Mutations in an antibody Fv modelled against a Limosilactobacillus fermentum BRCT domain-containing protein

Target: MKRTGLQLLAFSNEIVLFTGTLTGYTRSEAQQLVLTAGGRVLNYCSSTVTLLVVGVIDKGLFEPPTTHKLTWALTHEIKLIGEAEFKQLIQNS

Starting Fv: VH: QVQLQESGPGLVKPSETLSLTCTVSGGYDEYIRWSWIRQPPGKGLEWIGYIFGTTVTKYNPSLKSRVTISVDTAKNQFSLNLNSVTAADTAVYYCARLELKLEIVPGPDPDLNVWGQGTPVTVSS VL: DIVMTQSPLSLPVTPGEPASMSCRSSQSSPYPSGIEYLDWYLQKPGQSPQLLIYLVSNRASGVSDRFSGSGSGTNFTLKISRVEAEDVGVYYCMQDGEFTLTFGPGTKVDIK

Backbone model:
């Protein structure tokens, strides 16, 4: 059974950017799941991004590690979700 | 255990700059929103602003033109500068460690949000 | 700018009985996940505020199960199932979902 345009998919109207490492998905798998759930994906910071999915961020030994994308998203007030929320959205699609 | 201690002058003259420092002991973490909140006498809490990491600042729109928050990671300190103070800026000033919430159900952490004891500041001639 | 309101502003209570207070935001903060960033703080007399409830309904570590939070959208409620003398203080709600933080005006809980 195919879902219709009367019912929004989990990522409808979302343009998703990823940062950090997801424990349950490769980047390619996570991006494909977004596409299947009606969203779009980008690989770079852009004013069109609507959602940043944040995975585990590795700290460097010589500097405090905040990813460029996370700092950018907070500065530009892009909404953030963690991997648990990402999994929940995918399961409900 | 993380502890926060405010320091700075308790009396500031009108039109001058209020400068406070918060010293963090027990661990500094760049994934925290290091925050300033104040409470005028007999009134409620007012969020002033935070710094995330060393560069991302967010400020209460009503104070934004007068406030600067900065970090000195070498000293495990973050600071508040509030310019051009008036009697309305008389308050107890708190620093606080507020986590960035990215999970639906975060694990138990006794230091999830930690506040300093507060430091009273009076603006008077 | 989000405005938070709380009701009542003053809540006299009798130990052993239930108490309830509300918090309202001027706008909802929709996240695709359905998460609502609404916290409750308690400031006991002479103390710094302490986190009581986070993300609407989760009790902070060490908080009695007498406290429960609920609500969605723009309307949120904090309940105390059996009030104790140590519950006296001012209860603040705070929204944390719009990159800036906003406290409500507080509900002062006091013994009758």
């Amino acid at each position: 059974m195919k879902r219709t345009g009367l019912q929004l998919l989990a990522f409808s109207n979302e343009i998703v950017l990823f940062t950090g490492t997801l424990t349950g998905y490769t980047r390619s798998e996570a991006q494909q799941l977004v596409l299947t759930a009606g969203g779009r994906v980008l690989n770079y910071c852009s004013s069109t991004v609507t959602l940043l999915v944040v995975g585990v961020i590795d700290k460097g030994l010589f500097e405090p590690p905040t990813t460029h994308k996370l700092t950018w998203a907070l500065t530009h007030e892009i909404k953030l979700i963690g991997e648990a929320e990402f999994k929940q959205l995918i399961q409900n699609s | 255990q993380v502890q926060l201690q405010e320091s700075g002058p308790g009396l500031v003259k009108p039109s001058e700059t209020l400068s406070l420092t918060c010293t963090v002991s027990g661990g500094y973490d760049e994934y925290i929103r290091w925050s300033w909140i104040r409470q005028p006498p007999g009134k409620g809490l007012e969020w002033i602003g935070y710094i995330f990491g060393t560069t991302v600042t967010k400020y209460n729109p009503s104070l934004k033109s007068r406030v600067t928050i900065s970090v000195d990671t070498a000293k495990n300190q973050f600071s508040l500068n509030l310019n051009s103070v008036t009697a309305a800026d008389t308050a107890v000033y708190y620093c606080a460690r507020l986590e960035l919430k990215l999970e639906i159900v975060p694990g138990p952490d006794p230091d999830l949000n930690v506040w300093g004891q507060g430091t009273p500041v009076t603006v008077s001639s | 700018d989000i405005v938070m309101t709380q009701s009542p502003l003053s809540l006299p209570v009798t130990p052993g009985e239930p108490a309830s207070m509300s918090c309202r935001s001027s706008q909802s903060s929709p996240y695709p996940s359905g998460i609502e960033y609404l916290d409750w703080y308690l400031q006991k007399p002479g103390q710094s505020p302490q986190l009581l409830i986070y993300l609407v309904s989760n009790r902070a570590s060490g908080v009695s199960d007498r406290f429960s939070g609920s609500g969605s959208g723009t309307n949120f409620t904090l309940k105390i199932s059996r009030v104790e003398a140590e519950d006296v203080g001012v209860y603040y709600c705070m929204q944390d979902g719009e990159f800036t933080l906003t406290f409500g005006p507080g509900t002062k809980v006091d013994i009758k």

The site spanned the target's helix around Leu70 to Thr75, the strand from Lys79 to Gly82, the helix bearing Glu85 and Leu89, and nearby loops and strands. Numbering runs sequentially along each chain, with no antibody scheme. Nothing here was made or assayed; all structures and outcomes were computed. Each design was compared with the parent sequence, the best one up to that point.

Design 1 combined VH Lys58Leu and VH Leu102Ala. Lys58, in CDR-H2, had hydrogen-bonded to the backbone of target Leu74 and Thr75 and formed a salt bridge with Glu77. Leu102, in CDR-H3, had rested on target Val54 and Leu80. The design scored far below the parent sequence and had no reliable pose. Leucine cannot make lysine's polar bonds and alanine covers less hydrophobic surface, so either loss may have mattered.

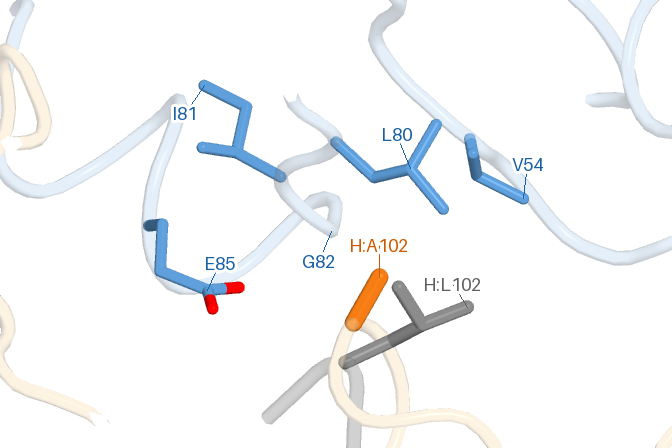
VH Leu102Ala near target Val54 and Leu80, with the old side chain gray, the new one orange and target residues blue. The close-ups each come from a single predicted structure, whose polar contacts are dashed; a bond that most other predictions lack is treated as absent in the text.

Design 2 carried VH Glu30Arg and VH Tyr31Glu in CDR-H1. Glu30 had paired with target Lys59 and touched Pro65, while Tyr31 lay against Ile57 and Leu70. The pair was predicted to impair binding, and the pose became uncertain. Arginine may have repelled Lys59, and glutamate probably suited the nonpolar neighbours poorly.

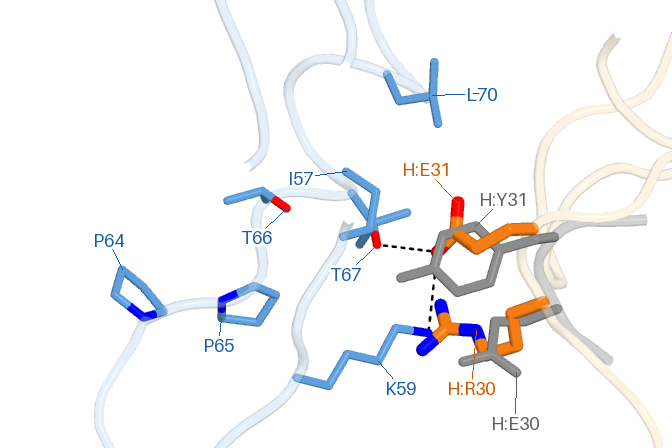
VH Glu30Arg and Tyr31Glu near target Ile57, Lys59, Pro65 and Leu70.

VH Thr55Arg and VH Val56Leu made up design 3. In CDR-H2, Thr55 had grazed target Thr71, and Val56 had sat against Thr71 and Leu74. Predicted binding fell steeply, with no dependable placement of the Fv. The longer side chains may have crowded the helix.

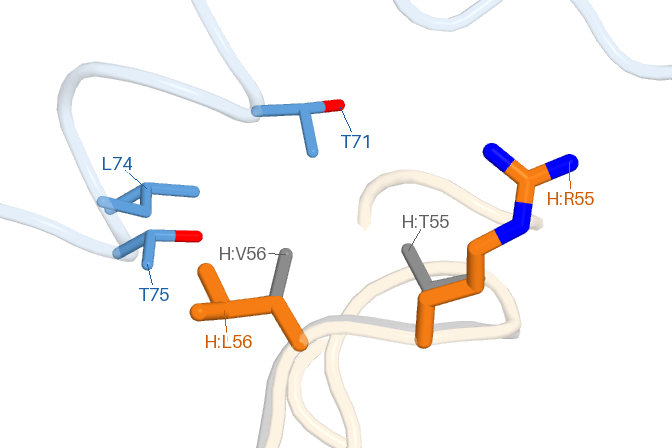
VH Thr55Arg and Val56Leu laid onto the parent's pose, beside target Thr71, Leu74 and Thr75.

Design 4 introduced VL Ile35Leu and VL Phe99Leu. Ile35, in CDR-L1, had touched target Glu85, and Phe99, in CDR-L3, had covered Leu74, Glu77, Ile78 and Lys79. It scored far below the parent sequence. No trustworthy pose emerged, but losing the broad aromatic ring seemed the likelier cause.

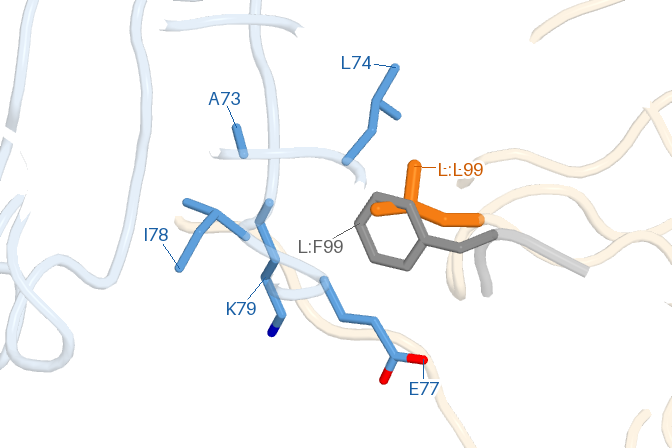
VL Phe99Leu near target Leu74, Glu77, Ile78 and Lys79.

In design 5, VH Lys58His and VL Phe99Asp replaced two residues that had both contacted target Leu74 and Glu77. They were predicted to impair binding severely, leaving the pose unresolved. Histidine is shorter than lysine and mostly uncharged, and aspartate would have brought a like charge toward Glu77.

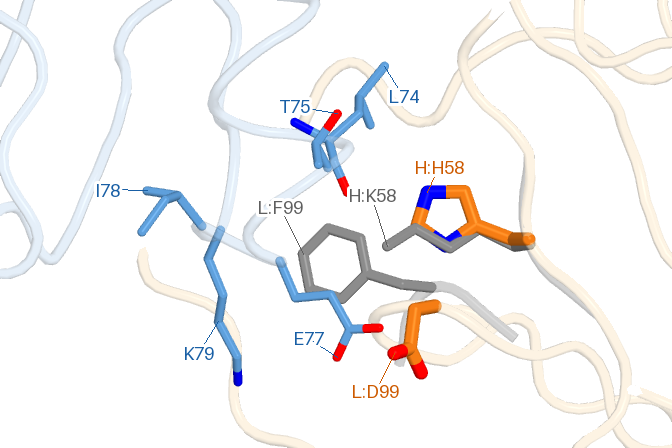
VH Lys58His and VL Phe99Asp laid onto the parent's pose, near target Leu74, Thr75 and Glu77.

Design 6 paired VH Val56Trp with VL Pro32Arg. Val56 had met target Thr71 and Leu74, and Pro32, in CDR-L1, had met Leu51 and Leu89. This design scored far below the parent sequence and could not be placed with confidence. Tryptophan may have been too bulky, and arginine ill suited to a patch of leucines.

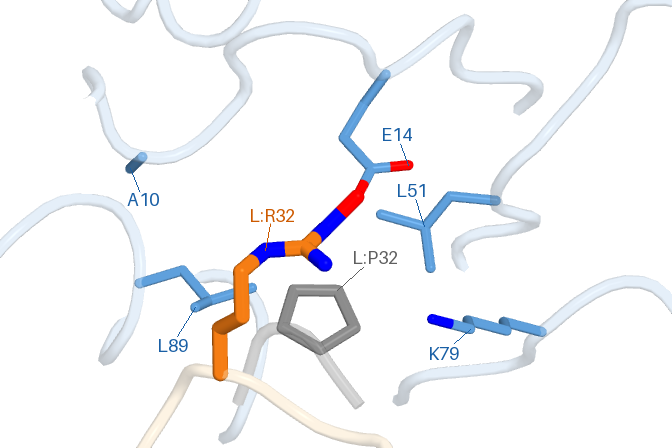
VL Pro32Arg near target Leu51, Lys79 and Leu89.

Design 7 carried VL Ser29Glu and VL Ile35Val, whose original residues had brushed target Lys79 and rested on Glu85, respectively. Predicted binding was essentially unchanged. Glu29 found no lasting partner, and Val35 kept the Glu85 contact, suggesting that the smaller branched side chain sufficed.

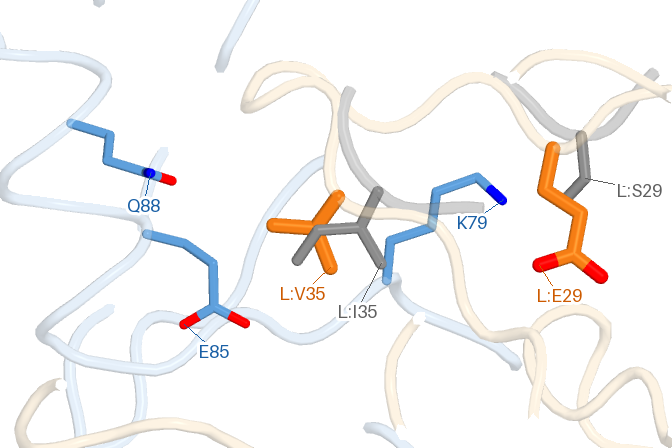
VL Ser29Glu and Ile35Val near target Lys79, Glu85 and Gln88.

VH Glu30Asp and VL Glu98His formed design 8. Glu30 had held the salt bridge to target Lys59, while Glu98, in CDR-L3, had only skimmed Lys79. The design scored about level with the parent sequence. The shorter Asp30 scarcely reached Lys59 and Pro65, whereas His98 settled against Leu80. Elsewhere, VH Ile104 gained target Ala84, VL Tyr31 gained Ile81 and VL Ser33 hydrogen-bonded to Glu85, but VH Val56 and Leu100 lost Leu74. Gains and losses may have cancelled.

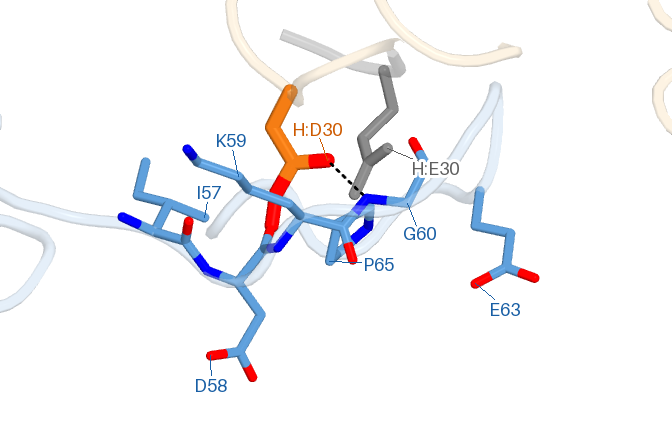
VH Glu30Asp near target Lys59 and Pro65, with the parent laid onto the new pose.

Design 9 combined VH Glu103Leu with VL Pro32Leu. Glu103, in CDR-H3, had lightly touched target Ala84 and Glu85, and Pro32 had lain on Leu51 and Leu89. The pair was predicted to improve binding, and this became the parent sequence. The pose shifted, with Leu32 keeping both leucine contacts and Leu103 just reaching Val54 and Ile57. VH Leu100 gained target Leu70, and VL Pro30 lost a backbone hydrogen bond to Lys79. Removing an acid near Glu85 may have helped, as may a larger nonpolar side chain at VL 32, where arginine had fared badly.

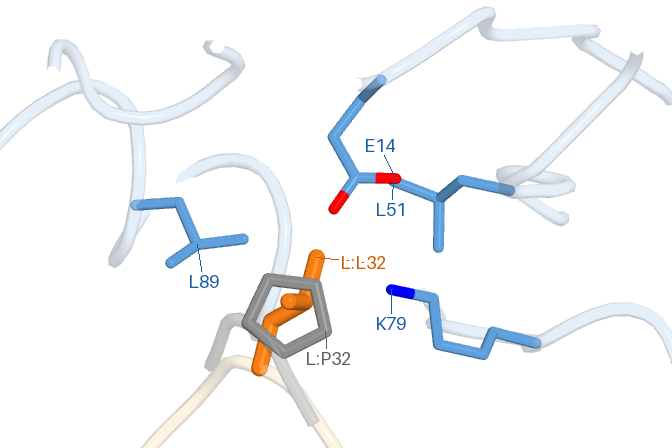
VL Pro32Leu near target Leu51 and Leu89.

Design 10 introduced VH Leu100Tyr and VL Phe99Leu. Leu100, in CDR-H3, had contacted target Leu70 and Leu74, and Phe99 now lay on Leu74 and Glu77. It scored below the parent sequence, without a credible pose. Tyrosine may have overfilled its space, while leucine again lacked the ring's breadth.

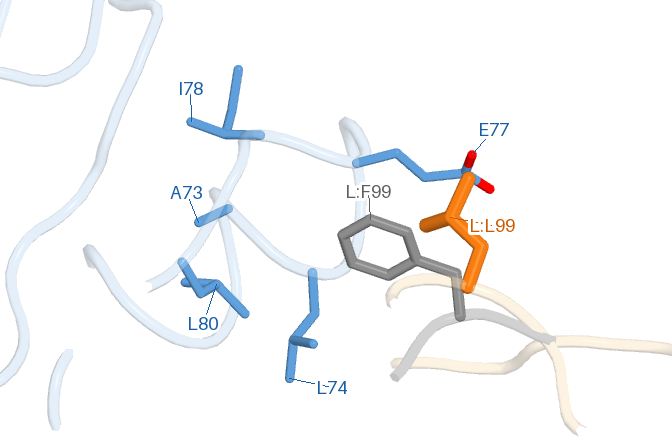
VL Phe99Leu laid onto the parent's pose, near target Leu74, Glu77 and Leu80.

In design 11, VH Gly107Ser in CDR-H3 accompanied VL Glu98His. Neither old residue had a persistent target contact in this parent. The design scored far above the parent sequence and replaced it. Ser107 made no lasting contact, and His98 only brushed target Leu80. However, VH Leu102 gained target Gly82, VL Tyr31 gained Ile81 and VL Ser33 gained Leu89. The mutated residues' own contacts did not explain so large a gain. Since His98 had brought no net benefit in design 8, its partner mutation or the new parent probably mattered, perhaps through loop shape.

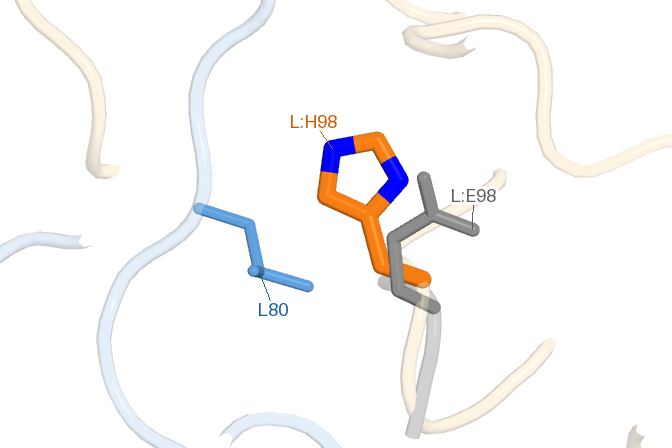
VL Glu98His beside target Leu80.

Design 12 carried VL Ser33Tyr and VL Phe99Met. Ser33 had sat against target Glu85 and Leu89, and Phe99 against Leu74, Glu77 and Leu80. Together they were predicted to impair binding greatly. The pose moved, and Tyr33 hydrogen-bonded to Glu14 and Lys79 and touched Ile81 and Leu89, while Met99 kept only Leu74 and Glu77. VH Leu102 gained target Ile81, but VH Phe52 lost Thr71, VL Tyr31 lost Ile81 and VL Ile35 lost Ala84. The tyrosine's new bonds may have come at the cost of the wider fit, and methionine seemed another poor substitute for the ring.

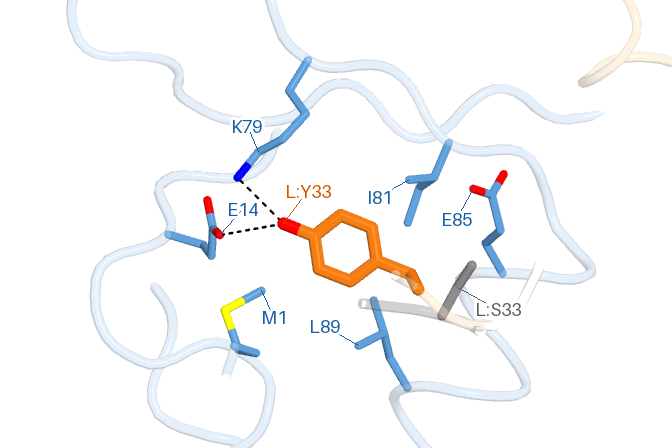
VL Ser33Tyr near target Glu14, Lys79, Ile81 and Leu89.

VH Tyr31Leu and VL Tyr31Leu made up design 13. The VH tyrosine had touched target Ile57 and Lys59 and hydrogen-bonded to Thr67, while the VL tyrosine had touched Lys79 and Ile81. Scoring above the parent sequence, this design became the new parent. VH Leu31 kept Ile57 and Lys59 without the hydrogen bond, and VL Leu31 nestled among Leu51, Ile81 and Leu89. That aliphatic cluster plausibly suited leucine better, though neither mutation was tried alone.

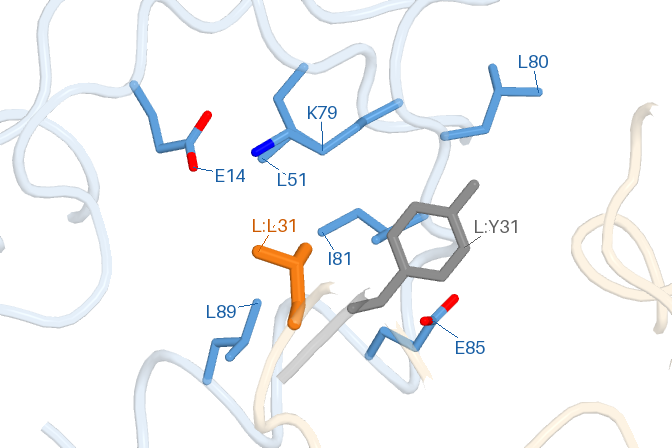
VL Tyr31Leu near target Leu51, Lys79, Ile81 and Leu89.

Design 14 paired VH Leu102Gly with VH Val105Leu in CDR-H3. Leu102 had covered target Val54, Leu80 and Gly82, whereas Val105 had no regular contact. It was predicted to impair binding. Gly102 retained only a faint touch on Gly82, and Leu105 found no partner. As the pose shifted, VH Phe52 lost target Thr71 and VL Ser33 lost Glu85 and Leu89. As with alanine in design 1, shrinking position 102 probably removed a hydrophobic anchor.

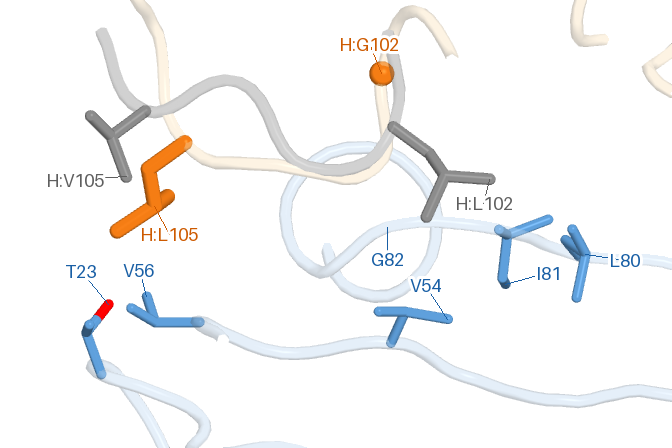
VH Leu102Gly and Val105Leu near target Val54, Leu80 and Gly82.

Design 15 combined VH Thr55Glu and VH Val105Leu, at positions with no consistent target contact in the parent sequence. It scored on a par with the parent, which was kept. Glu55 stayed unengaged, and Leu105 reached target Ala84 without evident benefit. This tolerance of Leu105 pointed to Leu102Gly as the likelier liability in design 14.

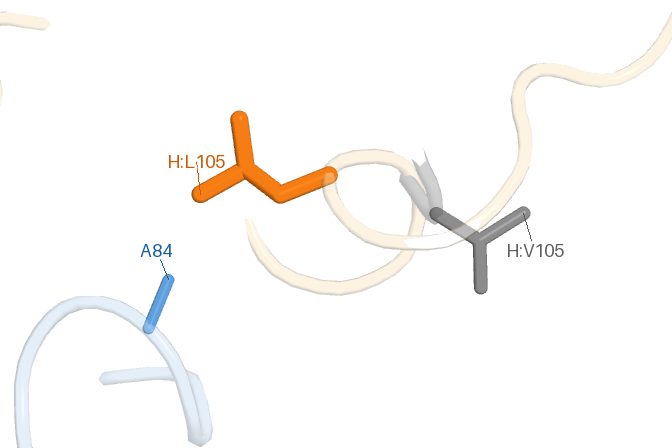
VH Val105Leu beside target Ala84, with the parent laid onto the new pose.

Design 13 was the best overall, scoring far above the starting Fv with a confidently modelled interface. It carried VH Tyr31Leu, Glu103Leu and Gly107Ser, and VL Tyr31Leu, Pro32Leu and Glu98His.

Final Fv: VH: QVQLQESGPGLVKPSETLSLTCTVSGGYDELIRWSWIRQPPGKGLEWIGYIFGTTVTKYNPSLKSRVTISVDTAKNQFSLNLNSVTAADTAVYYCARLELKLLIVPSPDPDLNVWGQGTPVTVSS VL: DIVMTQSPLSLPVTPGEPASMSCRSSQSSPLLSGIEYLDWYLQKPGQSPQLLIYLVSNRASGVSDRFSGSGSGTNFTLKISRVEAEDVGVYYCMQDGHFTLTFGPGTKVDIK

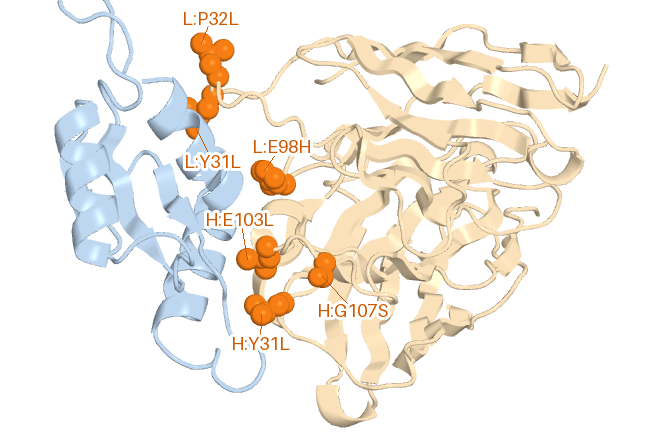
The final complex, with the target pale blue, the Fv pale orange and side chains differing from the start as orange spheres.

The predictions favored nonpolar coverage of this target, although paired mutations left individual contributions uncertain. Leucine suited VH 102 over target Val54, Leu80 and Gly82, VL 31 among Leu51, Ile81 and Leu89, and VH 31 beside Ile57. The Leu70 to Leu74 helix was met by VH Phe52, a compact Val56 and Leu100. VL Phe99 spanned target Leu74, Glu77 and Leu80, and every design replacing it scored lower. Polar support came from VH Lys58 at target Glu77 and the neighbouring backbone, VH Asp29 at Lys59, and VL Tyr37 at Glu85, a residue also touched by the small VL Ser33 and branched Ile35. The predictions argued against replacing VH Lys58, shrinking VH 102, adding bulk at VH 56, VH 100 or VL 33, and placing charges against the hydrophobic patches.